Side-chain changes in an antibody Fv directed at a HicB-like antitoxin

The binder covers a surface of strands, adjoining loops and the edge of a helix on its target, a HicB-like antitoxin domain-containing protein from Euryarchaeota. All structures and binding outcomes here are computed, and none is measured.

Target sequence: MKTLIEVHQKGKYFVAVDLLTNVADQGLSENDAIRNLRKGLEEHYVLKNFFDNRHKRDINPSGH

Starting Fv: VH: QVQLKESGPGLVAPSQSLSITCTVSGFSLTDYQVNWIRQPPGKGLEWLGMIWMLGRADYNSALKSRLSITKDNSKSQVFLKMNSLQTDDTARYYCARDNLDGPEDSGLAYWGQGTLVTVSA VL: DIQMTQTTSSLSASLGDRVTISCRASHDVSNYLNWYQQKPDGTLKLLIYYTSSLESGVPSRFSGSGSGTDYSLTISNLEQEDVATYFCQQDNSLPFTFGGGTKLEIK

Backbone model:
């Protein structure tokens, strides 16, 4: 999995952004922000796989 | 003219749930985190948790199982929910925002007036 | 969790006095230590952040110092409007925690 992460500071807090997905998170340190971002990226890919699998199983959903 | 204002139920019965709304103005919830703090009568301040700009919440570990902090950016509202209330949850509940304008700026520079919640049978 | 201790719960002093309120952390908070004033009506105000930085609009008779686990707030030339309870708070790590408060009275 390739990632391109940008980190910037706002006040005492840090914001980390994955530039490929626009998933972002924050923390009290650069490392915390990146750690939280990685958890969000895992959830992002899990949800994406879930919706992709639901789409296959929902061939001809009502009203589609 | 940053302002925060808490609105809560006043009186709640034990075992019920508390819902408090913090309505903010003068800033966007997409730009600043918001903290929740409470103070039982005659006692000190207890940090309950915060909601980050991006919507993730962190909680005081002692209360985490009973707390939920959420927000609606478009309504400029932050919500505190606490389940399974007991009489020792009686307190004044505050929302507060950091000052983040300069590098290394911190501290809860803006506070609401607080709303008293009494938990009584 | 980092415990914040204000050993003195109540302090009585005279107008014009210089008073010092102490705050101790159970772990190093790396100068991420703030001071708040709570007036008798319950109104809260940030005085000092990051150990010694004075918040805008706060009188210069308030000052903060310390490092590591030991911090203090000093009020010079005590005035009647300084009757309040003072809380320290660490924002080094989650959960953020407050000291128990020091109530200041004028005798």
């Amino acid at each position: 999995m390739k990632t391109l992460i940008e980190v910037h500071q706002k006040g005492k807090y840090f914001v980390a952004v994955d530039l490929l997905t626009n998933v972002a998170d924050q923390g009290l340190s650069e490392n915390d922000a990146i750690r939280n971002l990685r958890k969000g990226l895992e959830e992002h890919y899990v949800l994406k796989n879930f919706f992709d699998n639901r789409h296959k199983r929902d061939i001809n959903p009502s009203g589609h | 003219q940053v302002q925060l204002k808490e609105s809560g139920p006043g009186l709640v019965a034990p075992s019920q749930s508390l819902s408090i709304t913090c309505t903010v103005s003068g800033f966007s919830l997409t730009d600043y985190q918001v903290n929740w703090i409470r103070q039982p009568p005659g006692k000190g301040l207890e940090w309950l948790g915060m909601i980050w700009m991006l919507g993730r919440a962190d909680y005081n570990s002692a209360l985490k199982s009973r707390l939920s902090i959420t927000k609606d950016n478009s309504k400029s509202q932050v919500f505190l929910k606490m389940n399974s209330l007991q009489t020792d949850d009686t307190a004044r509940y505050y929302c507060a925002r950091d000052n983040l304008d300069g590098p290394e700026d911190s501290g809860l520079a803006y506070w609401g007036q607080g709303t008293l919640v009494t938990v009584s049978a | 969790d980092i415990q914040m201790t204000q050993t003195t719960s109540s302090l009585s002093a005279s107008l014009g006095d210089r008073v010092t309120i102490s705050c101790r952390a159970s772990h190093d908070v790396s100068n991420y230590l703030n001071w708040y004033q709570q007036k008798p009506d319950g109104t809260l105000k940030l005085l000092i952040y990051y150990t010694s930085s004075l918040e805008s609009g706060v009188p210069s008779r308030f000052s903060g110092s310390g490092s590591g686990t030991d911090y203090s707030l000093t009020i010079s030339n005590l005035e009647q409007e300084d009757v309040a309870t003072y809380f320290c708070q660490q924002d080094n790590s989650l959960p953020f925690t407050f000291g128990g408060g020091t109530k200041l009275e004028i005798k």

Binder residues carry H: (heavy chain) or L: (light chain) and are numbered sequentially along each chain; unprefixed residues are the target's. Initially, CDR-H2 lies against Tyr13, Val15 and the stretch from Ala24 to Gly27, and reaches the helix at Asn36. CDR-H3 covers Lys10 to Tyr13, while the light chain meets Lys12 and Leu28. Each round alters the reference, meaning the best design so far.

Round 1. The predicted effect of changing H:Met53 to Phe, H:Asn99 to Glu and H:Ser106 to Asn is much weaker binding. In the reference, H:Met53 rests against Val15 and Gln26, H:Ser106 touches Lys12, and H:Asn99 has no lasting contact. The variant cannot be placed reliably on the target, so the responsible change is unknown.

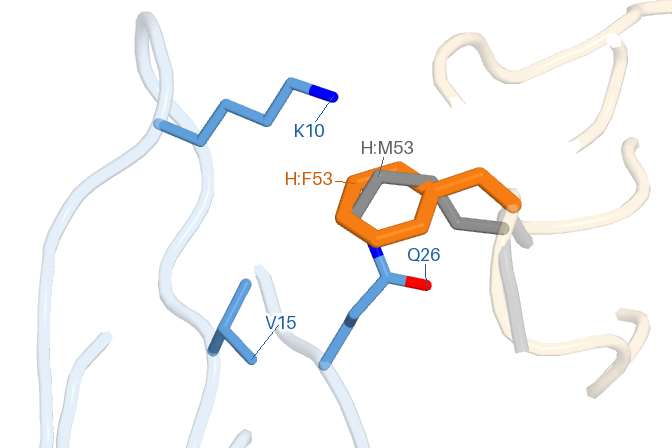
H:Met53 to Phe near Lys10, Val15 and Gln26, with the old side chain gray, the new one orange and target residues blue. Dashes in these pictures mark polar contacts in a single prediction; some don't hold up in repeat predictions, and the text doesn't count them.

Round 2. Predicted binding after changing H:Asp31 to Ala and L:Ser93 to Thr is worse than that of the reference. H:Ala31 in CDR-H1 keeps the backbone hydrogen bond to Lys10, and L:Thr93, like the serine, only grazes Leu28. Elsewhere, H:Asp98 stops packing against Tyr13. That loss, or the removal of a negative charge near Lys10, may account for the decline.

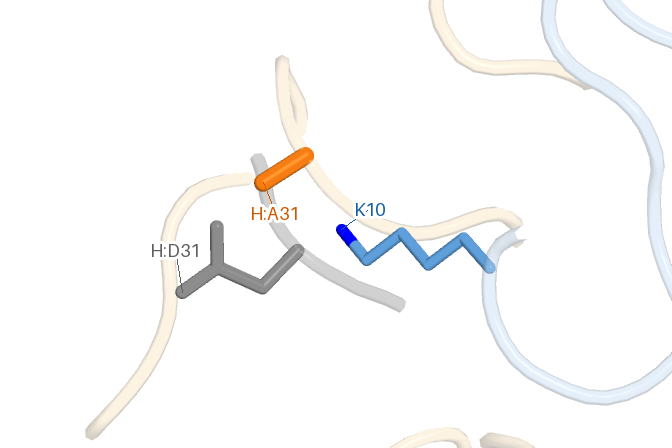
H:Asp31 to Ala, shown with Lys10.

Round 3. By the model's reckoning, changing H:Asp31 to Tyr and L:Phe96 to Ile gives a far weaker binder than the reference. The aspartate's backbone bonds to Lys10, and the CDR-L3 phenylalanine lies against Leu28. A smaller, branched side chain might cover that leucine less well, but no dependable structure is available to show it.

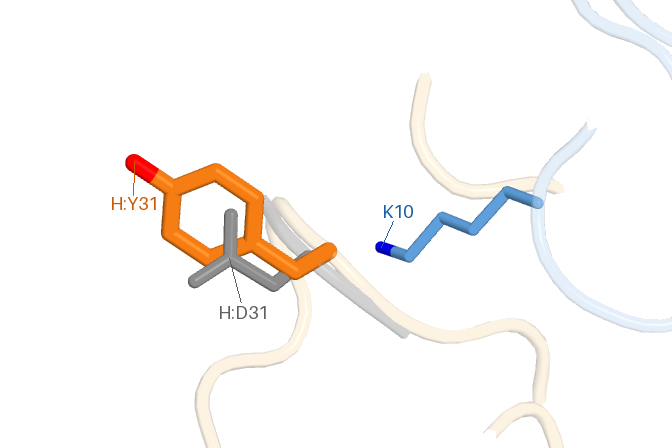
H:Asp31 to Tyr, shown with Lys10.

Round 4. Against the reference, a variant taking H:Asp31 to Ala, H:Gly102 to Asp and L:Ser93 to Asn ranks far lower for predicted binding. Beforehand, H:Asp31 bonds to Lys10, while H:Gly102 and L:Ser93 merely brush Gly11 and Leu28, respectively. The new contacts are uncertain. Glycine permits backbone angles that other residues resist, so its replacement could distort CDR-H3.

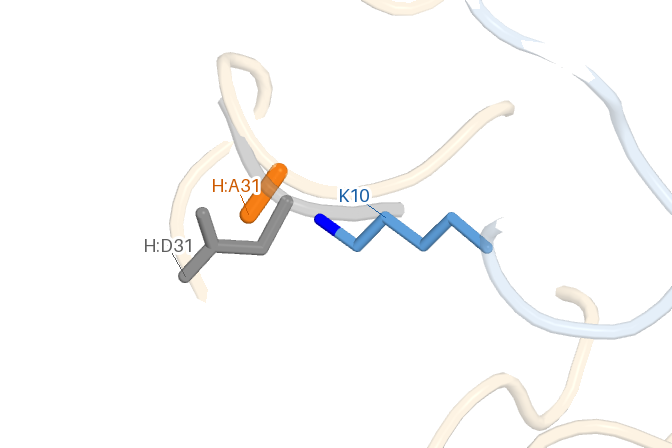
H:Asp31 to Ala beside Lys10.

Round 5. The expected effect of changing H:Gly102 to Pro and H:Asp105 to Tyr is that binding gets much weaker. In the reference, the glycine skims Gly11 and H:Asp105 shares a main-chain hydrogen bond with Lys12. Proline may restrict the loop shape that supports this bond, although the variant's position on the target is unresolved.

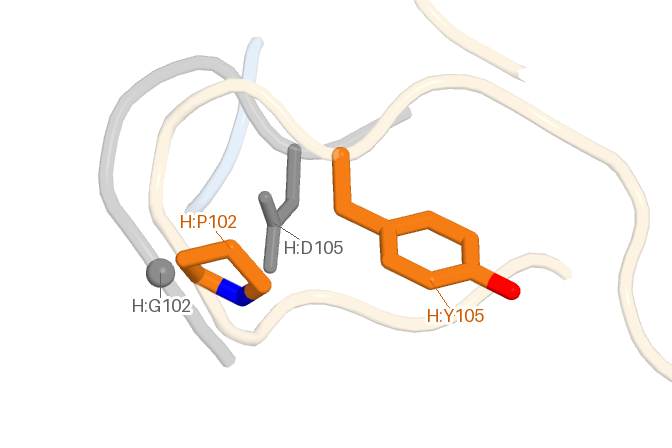
H:Asp105 to Tyr and H:Gly102 to Pro, with no target residue near enough to draw.

Round 6. Computed binding after changing H:Trp52 to Thr and L:Asn92 to Tyr is far worse than that of the reference, which remains the starting design. The tryptophan spans Tyr13, Gln26 and Gly27, whereas the asparagine is only marginally near Lys12 and Leu28. With no trustworthy arrangement for the variant, uncompensated loss of packing and crowding by the tyrosine are both possible.

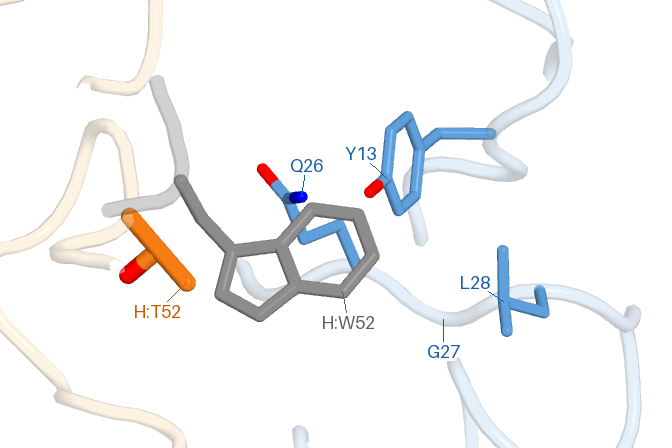
H:Trp52 to Thr among Tyr13, Gln26, Gly27 and Leu28.

Round 7. By the model's reckoning, changing H:Leu54 to Ser and H:Leu100 to Ile gives a stronger binder, which becomes the reference. The leucine in CDR-H2 lies against Ala24 and Asp25; serine keeps the Asp25 contact and adds a hydrogen bond to it. H:Ile100 retains the packing against Lys10, Gly11 and Tyr13 and gains a main-chain hydrogen bond with Gly11, while H:Trp52 loses touch with Gly27. A hydroxyl suits an acidic neighbour, and isoleucine's branching near the backbone may steady CDR-H3, so either change could supply the gain.

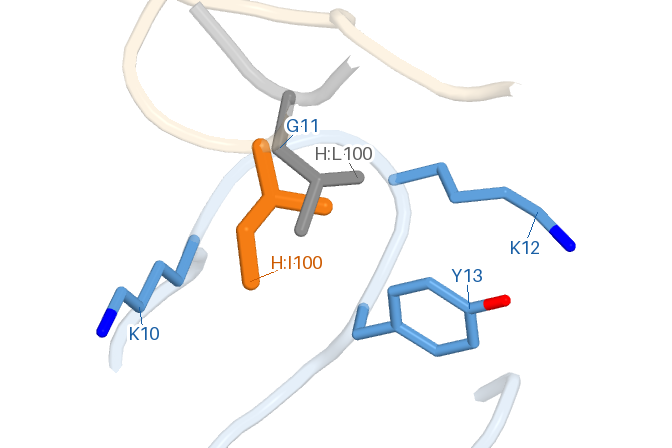
H:Leu100 to Ile against Lys10, Gly11, Lys12 and Tyr13.

Round 8. Compared with the new reference, a variant taking H:Ser54 to Ala and H:Gly102 to Leu ranks far lower for predicted binding. Alanine loses the hydrogen bond to Asp25 and scarcely reaches that residue. H:Leu102 finds no stable partner in place of glycine's slight contact with Gly11, though H:Trp52 regains Gly27. Alanine's lack of both bonding and bulk may matter, as may reduced freedom in CDR-H3.

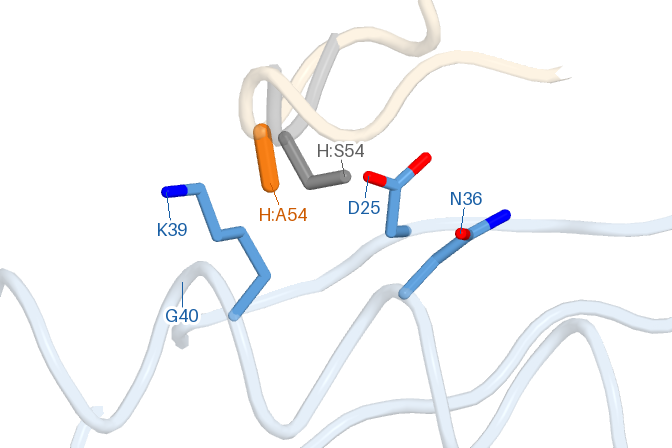
H:Ser54 to Ala near Asp25, Asn36, Lys39 and Gly40, with the old binder laid onto the new pose.

Round 9. The expected effect of changing H:Ile100 to Asp and L:Phe96 to Ser is a large loss of binding. In the reference, these nonpolar side chains cover Lys10, Gly11 and Tyr13 at one site and Leu28 at the other. Short polar replacements plausibly leave those surfaces poorly covered, but the variant has no reliably modelled contacts.

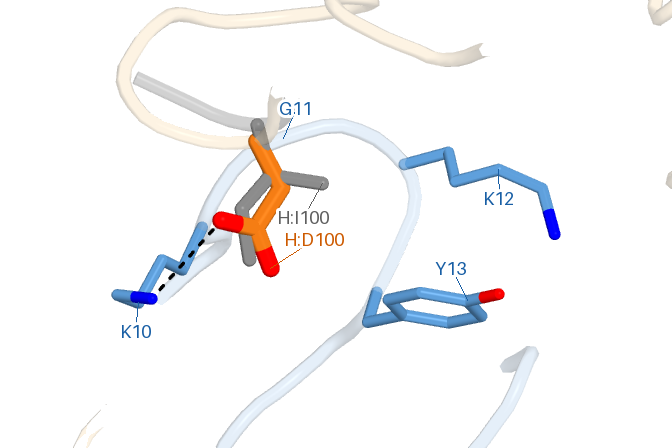
H:Ile100 to Asp with Lys10, Gly11, Lys12 and Tyr13.

Round 10. Predicted binding after changing H:Ile100 to Phe and L:Asp91 to Ala is far below that of the reference. L:Asp91 holds Lys12 through packing, a backbone hydrogen bond and a salt bridge, the last of which alanine cannot form. Phenylalanine may also be too bulky for isoleucine's place beside Gly11. The resulting complex is too uncertain to separate these explanations.

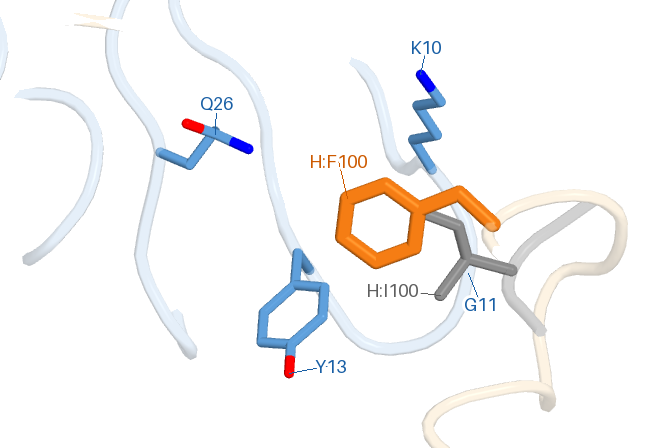
H:Ile100 to Phe with Lys10, Gly11, Tyr13 and Gln26.

Round 11. As modelled, changing H:Asp98 to Gly and H:Ser106 to Pro yields a much weaker binder than the reference. The aspartate touches and hydrogen-bonds to Tyr13, and the serine sits against Lys12. Loosening one end of CDR-H3 while stiffening the other could reshape the loop, although no convincing bound structure emerges.

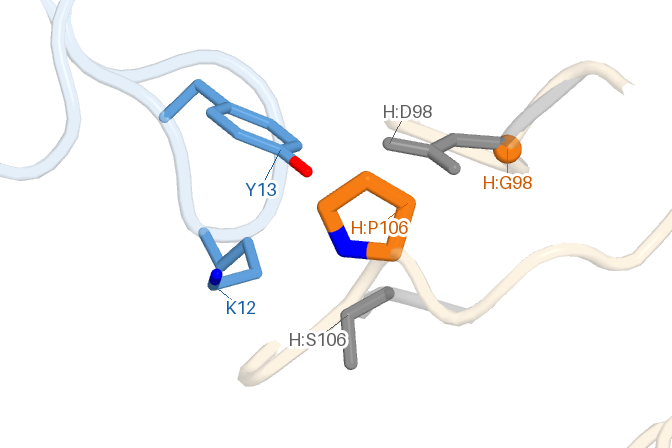
H:Ser106 to Pro and H:Asp98 to Gly near Lys12 and Tyr13, with the variant laid onto the earlier design's pose.

Round 12. Benchmarked against the reference, a variant taking H:Asp31 to Tyr and H:Met53 to Val ranks lower for computed binding. Tyrosine keeps the backbone bond to Lys10 and adds packing there, and valine preserves methionine's backbone bond and contact with Gln26. However, the salt bridge from L:Asp91 to Lys12 disappears. Poorer charge pairing with the target's lysines may outweigh the added packing.

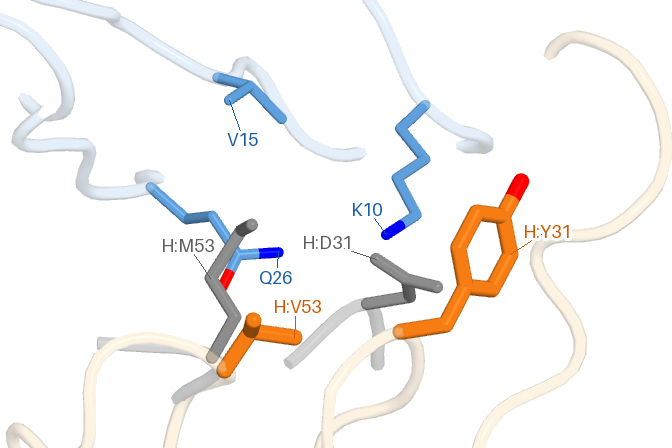
H:Met53 to Val and H:Asp31 to Tyr with Lys10, Val15 and Gln26.

Round 13. The predicted effect of changing H:Gln33 to Asn, H:Met53 to Phe and L:Tyr32 to Gly is stronger binding, and all are carried forward. The shorter H:Asn33 keeps the hydrogen bond to Gln26 but leaves Tyr13. H:Phe53 gives up the backbone bond to Gln26 and spreads across Ala24, Asp25 and Gln26. L:Gly32 in CDR-L1 loses tyrosine's contact with Lys12, and H:Trp52 again meets Gly27. A flat ring may suit this strand, but the same phenylalanine is part of the much poorer variant of round 1, so the accompanying changes appear to matter.

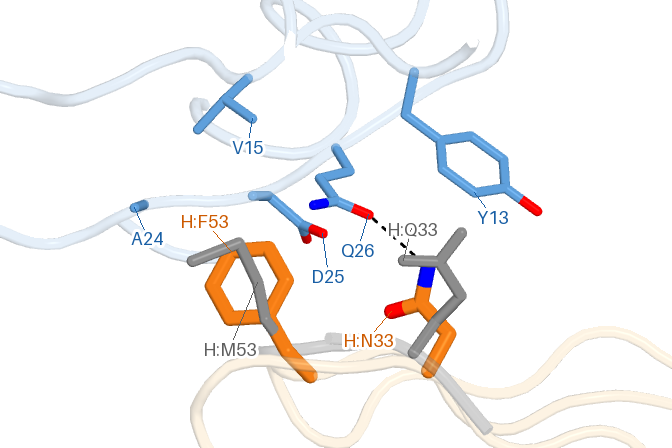
H:Met53 to Phe and H:Gln33 to Asn with Tyr13, Val15, Ala24, Asp25 and Gln26.

Round 14. Modelled binding after changing H:Ile100 to Gln, L:Asp91 to Ser and L:Asn92 to Met is far worse than that of the reference. Glutamine still touches Lys10 and Tyr13 and adds a hydrogen bond to Gln26, but loses the packing and main-chain bond at Gly11. L:Ser91 stays against Lys12 without the backbone bond or a negative charge. L:Met92, like asparagine, only grazes Leu28. A looser hold on the Gly11–Lys12 loop is a plausible cause.

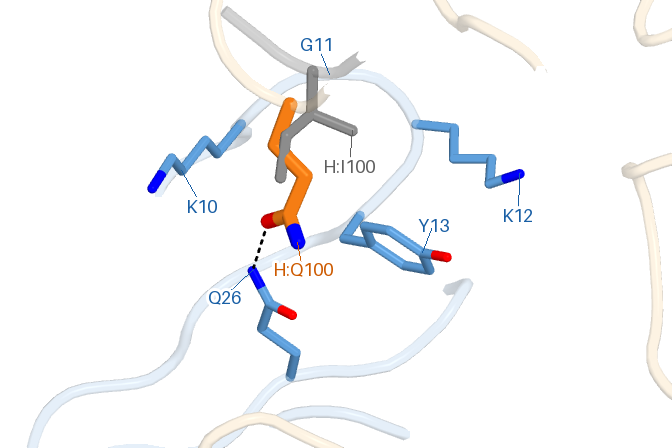
H:Ile100 to Gln with Lys10, Gly11, Lys12, Tyr13 and Gln26.

Round 15. By the model's reckoning, changing H:Trp52 to Asn and H:Ser54 to Val gives a stronger binder than the reference, and both changes are kept. Asparagine gives up Tyr13 and Gly27, stays against Gln26 and hydrogen-bonds to Asp25. Valine loses serine's bond to Asp25 but covers both that residue and Ala24. Nearby, H:Met50 now meets Tyr13, H:Phe53 trades Asp25 for Val15, and H:Arg56 settles against Asp25, while H:Asp98 loses its bond to Tyr13. The changes may be complementary, with asparagine taking over the polar role as valine adds nonpolar contact.

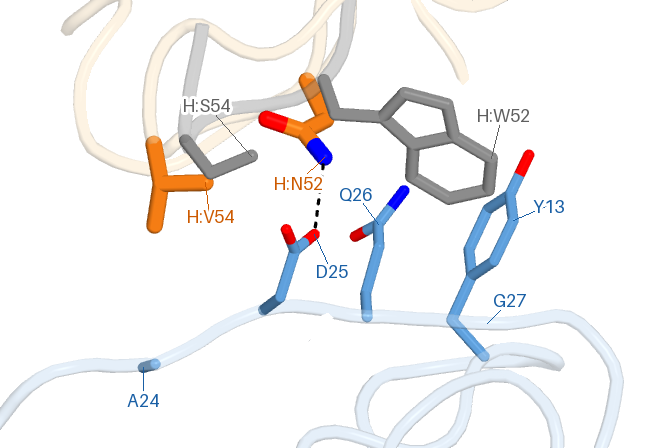
H:Trp52 to Asn and H:Ser54 to Val with Tyr13, Ala24, Asp25, Gln26 and Gly27.

The round 15 design is the best overall, differing from the start by H:Asn33, H:Asn52, H:Phe53, H:Val54, H:Ile100 and L:Gly32. Its predicted binding is far better than that of the starting design, and its interface is modelled with moderate confidence.

Final Fv: VH: QVQLKESGPGLVAPSQSLSITCTVSGFSLTDYNVNWIRQPPGKGLEWLGMINFVGRADYNSALKSRLSITKDNSKSQVFLKMNSLQTDDTARYYCARDNIDGPEDSGLAYWGQGTLVTVSA VL: DIQMTQTTSSLSASLGDRVTISCRASHDVSNGLNWYQQKPDGTLKLLIYYTSSLESGVPSRFSGSGSGTDYSLTISNLEQEDVATYFCQQDNSLPFTFGGGTKLEIK

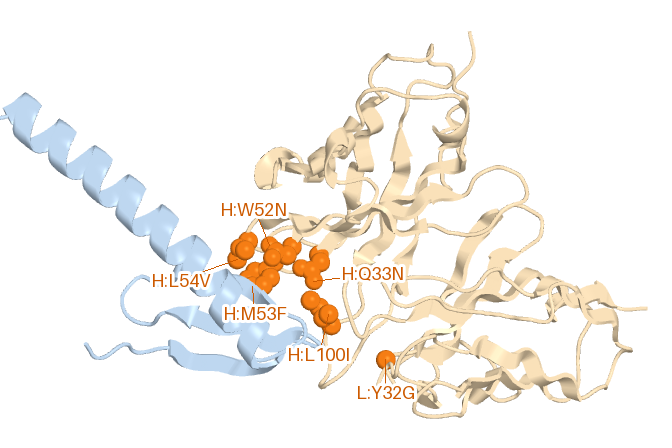
The whole final complex, with the target pale blue, the binder pale orange and side chains that differ from the start as orange spheres.

Along the Ala24–Gln26 strand, the predictions favor mixed polar and nonpolar side chains. The small amides H:Asn33 and H:Asn52 bond to Gln26 and Asp25, respectively, and the positive H:Arg56 pairs with Asp25. Beside them, aromatic H:Phe53 covers Val15 and Gln26, and compact H:Val54 covers Ala24 and Asp25.

From Lys10 to Tyr13, they favor a branched aliphatic residue such as H:Ile100, nonpolar contact from H:Met50 to Tyr13, and the acidic L:Asp91 facing Lys12, supported by backbone bonds from H:Asp31 and H:Asp105. Leu28 is met by the hydrophobic L:Leu94 and L:Phe96.

The predictions disfavor variants that replace H:Gly102, put proline in CDR-H3, make H:Ile100 polar or aromatic, shrink L:Phe96, or remove the charge of H:Asp31 or L:Asp91. Because every round combines changes, these preferences describe combinations more securely than single residues.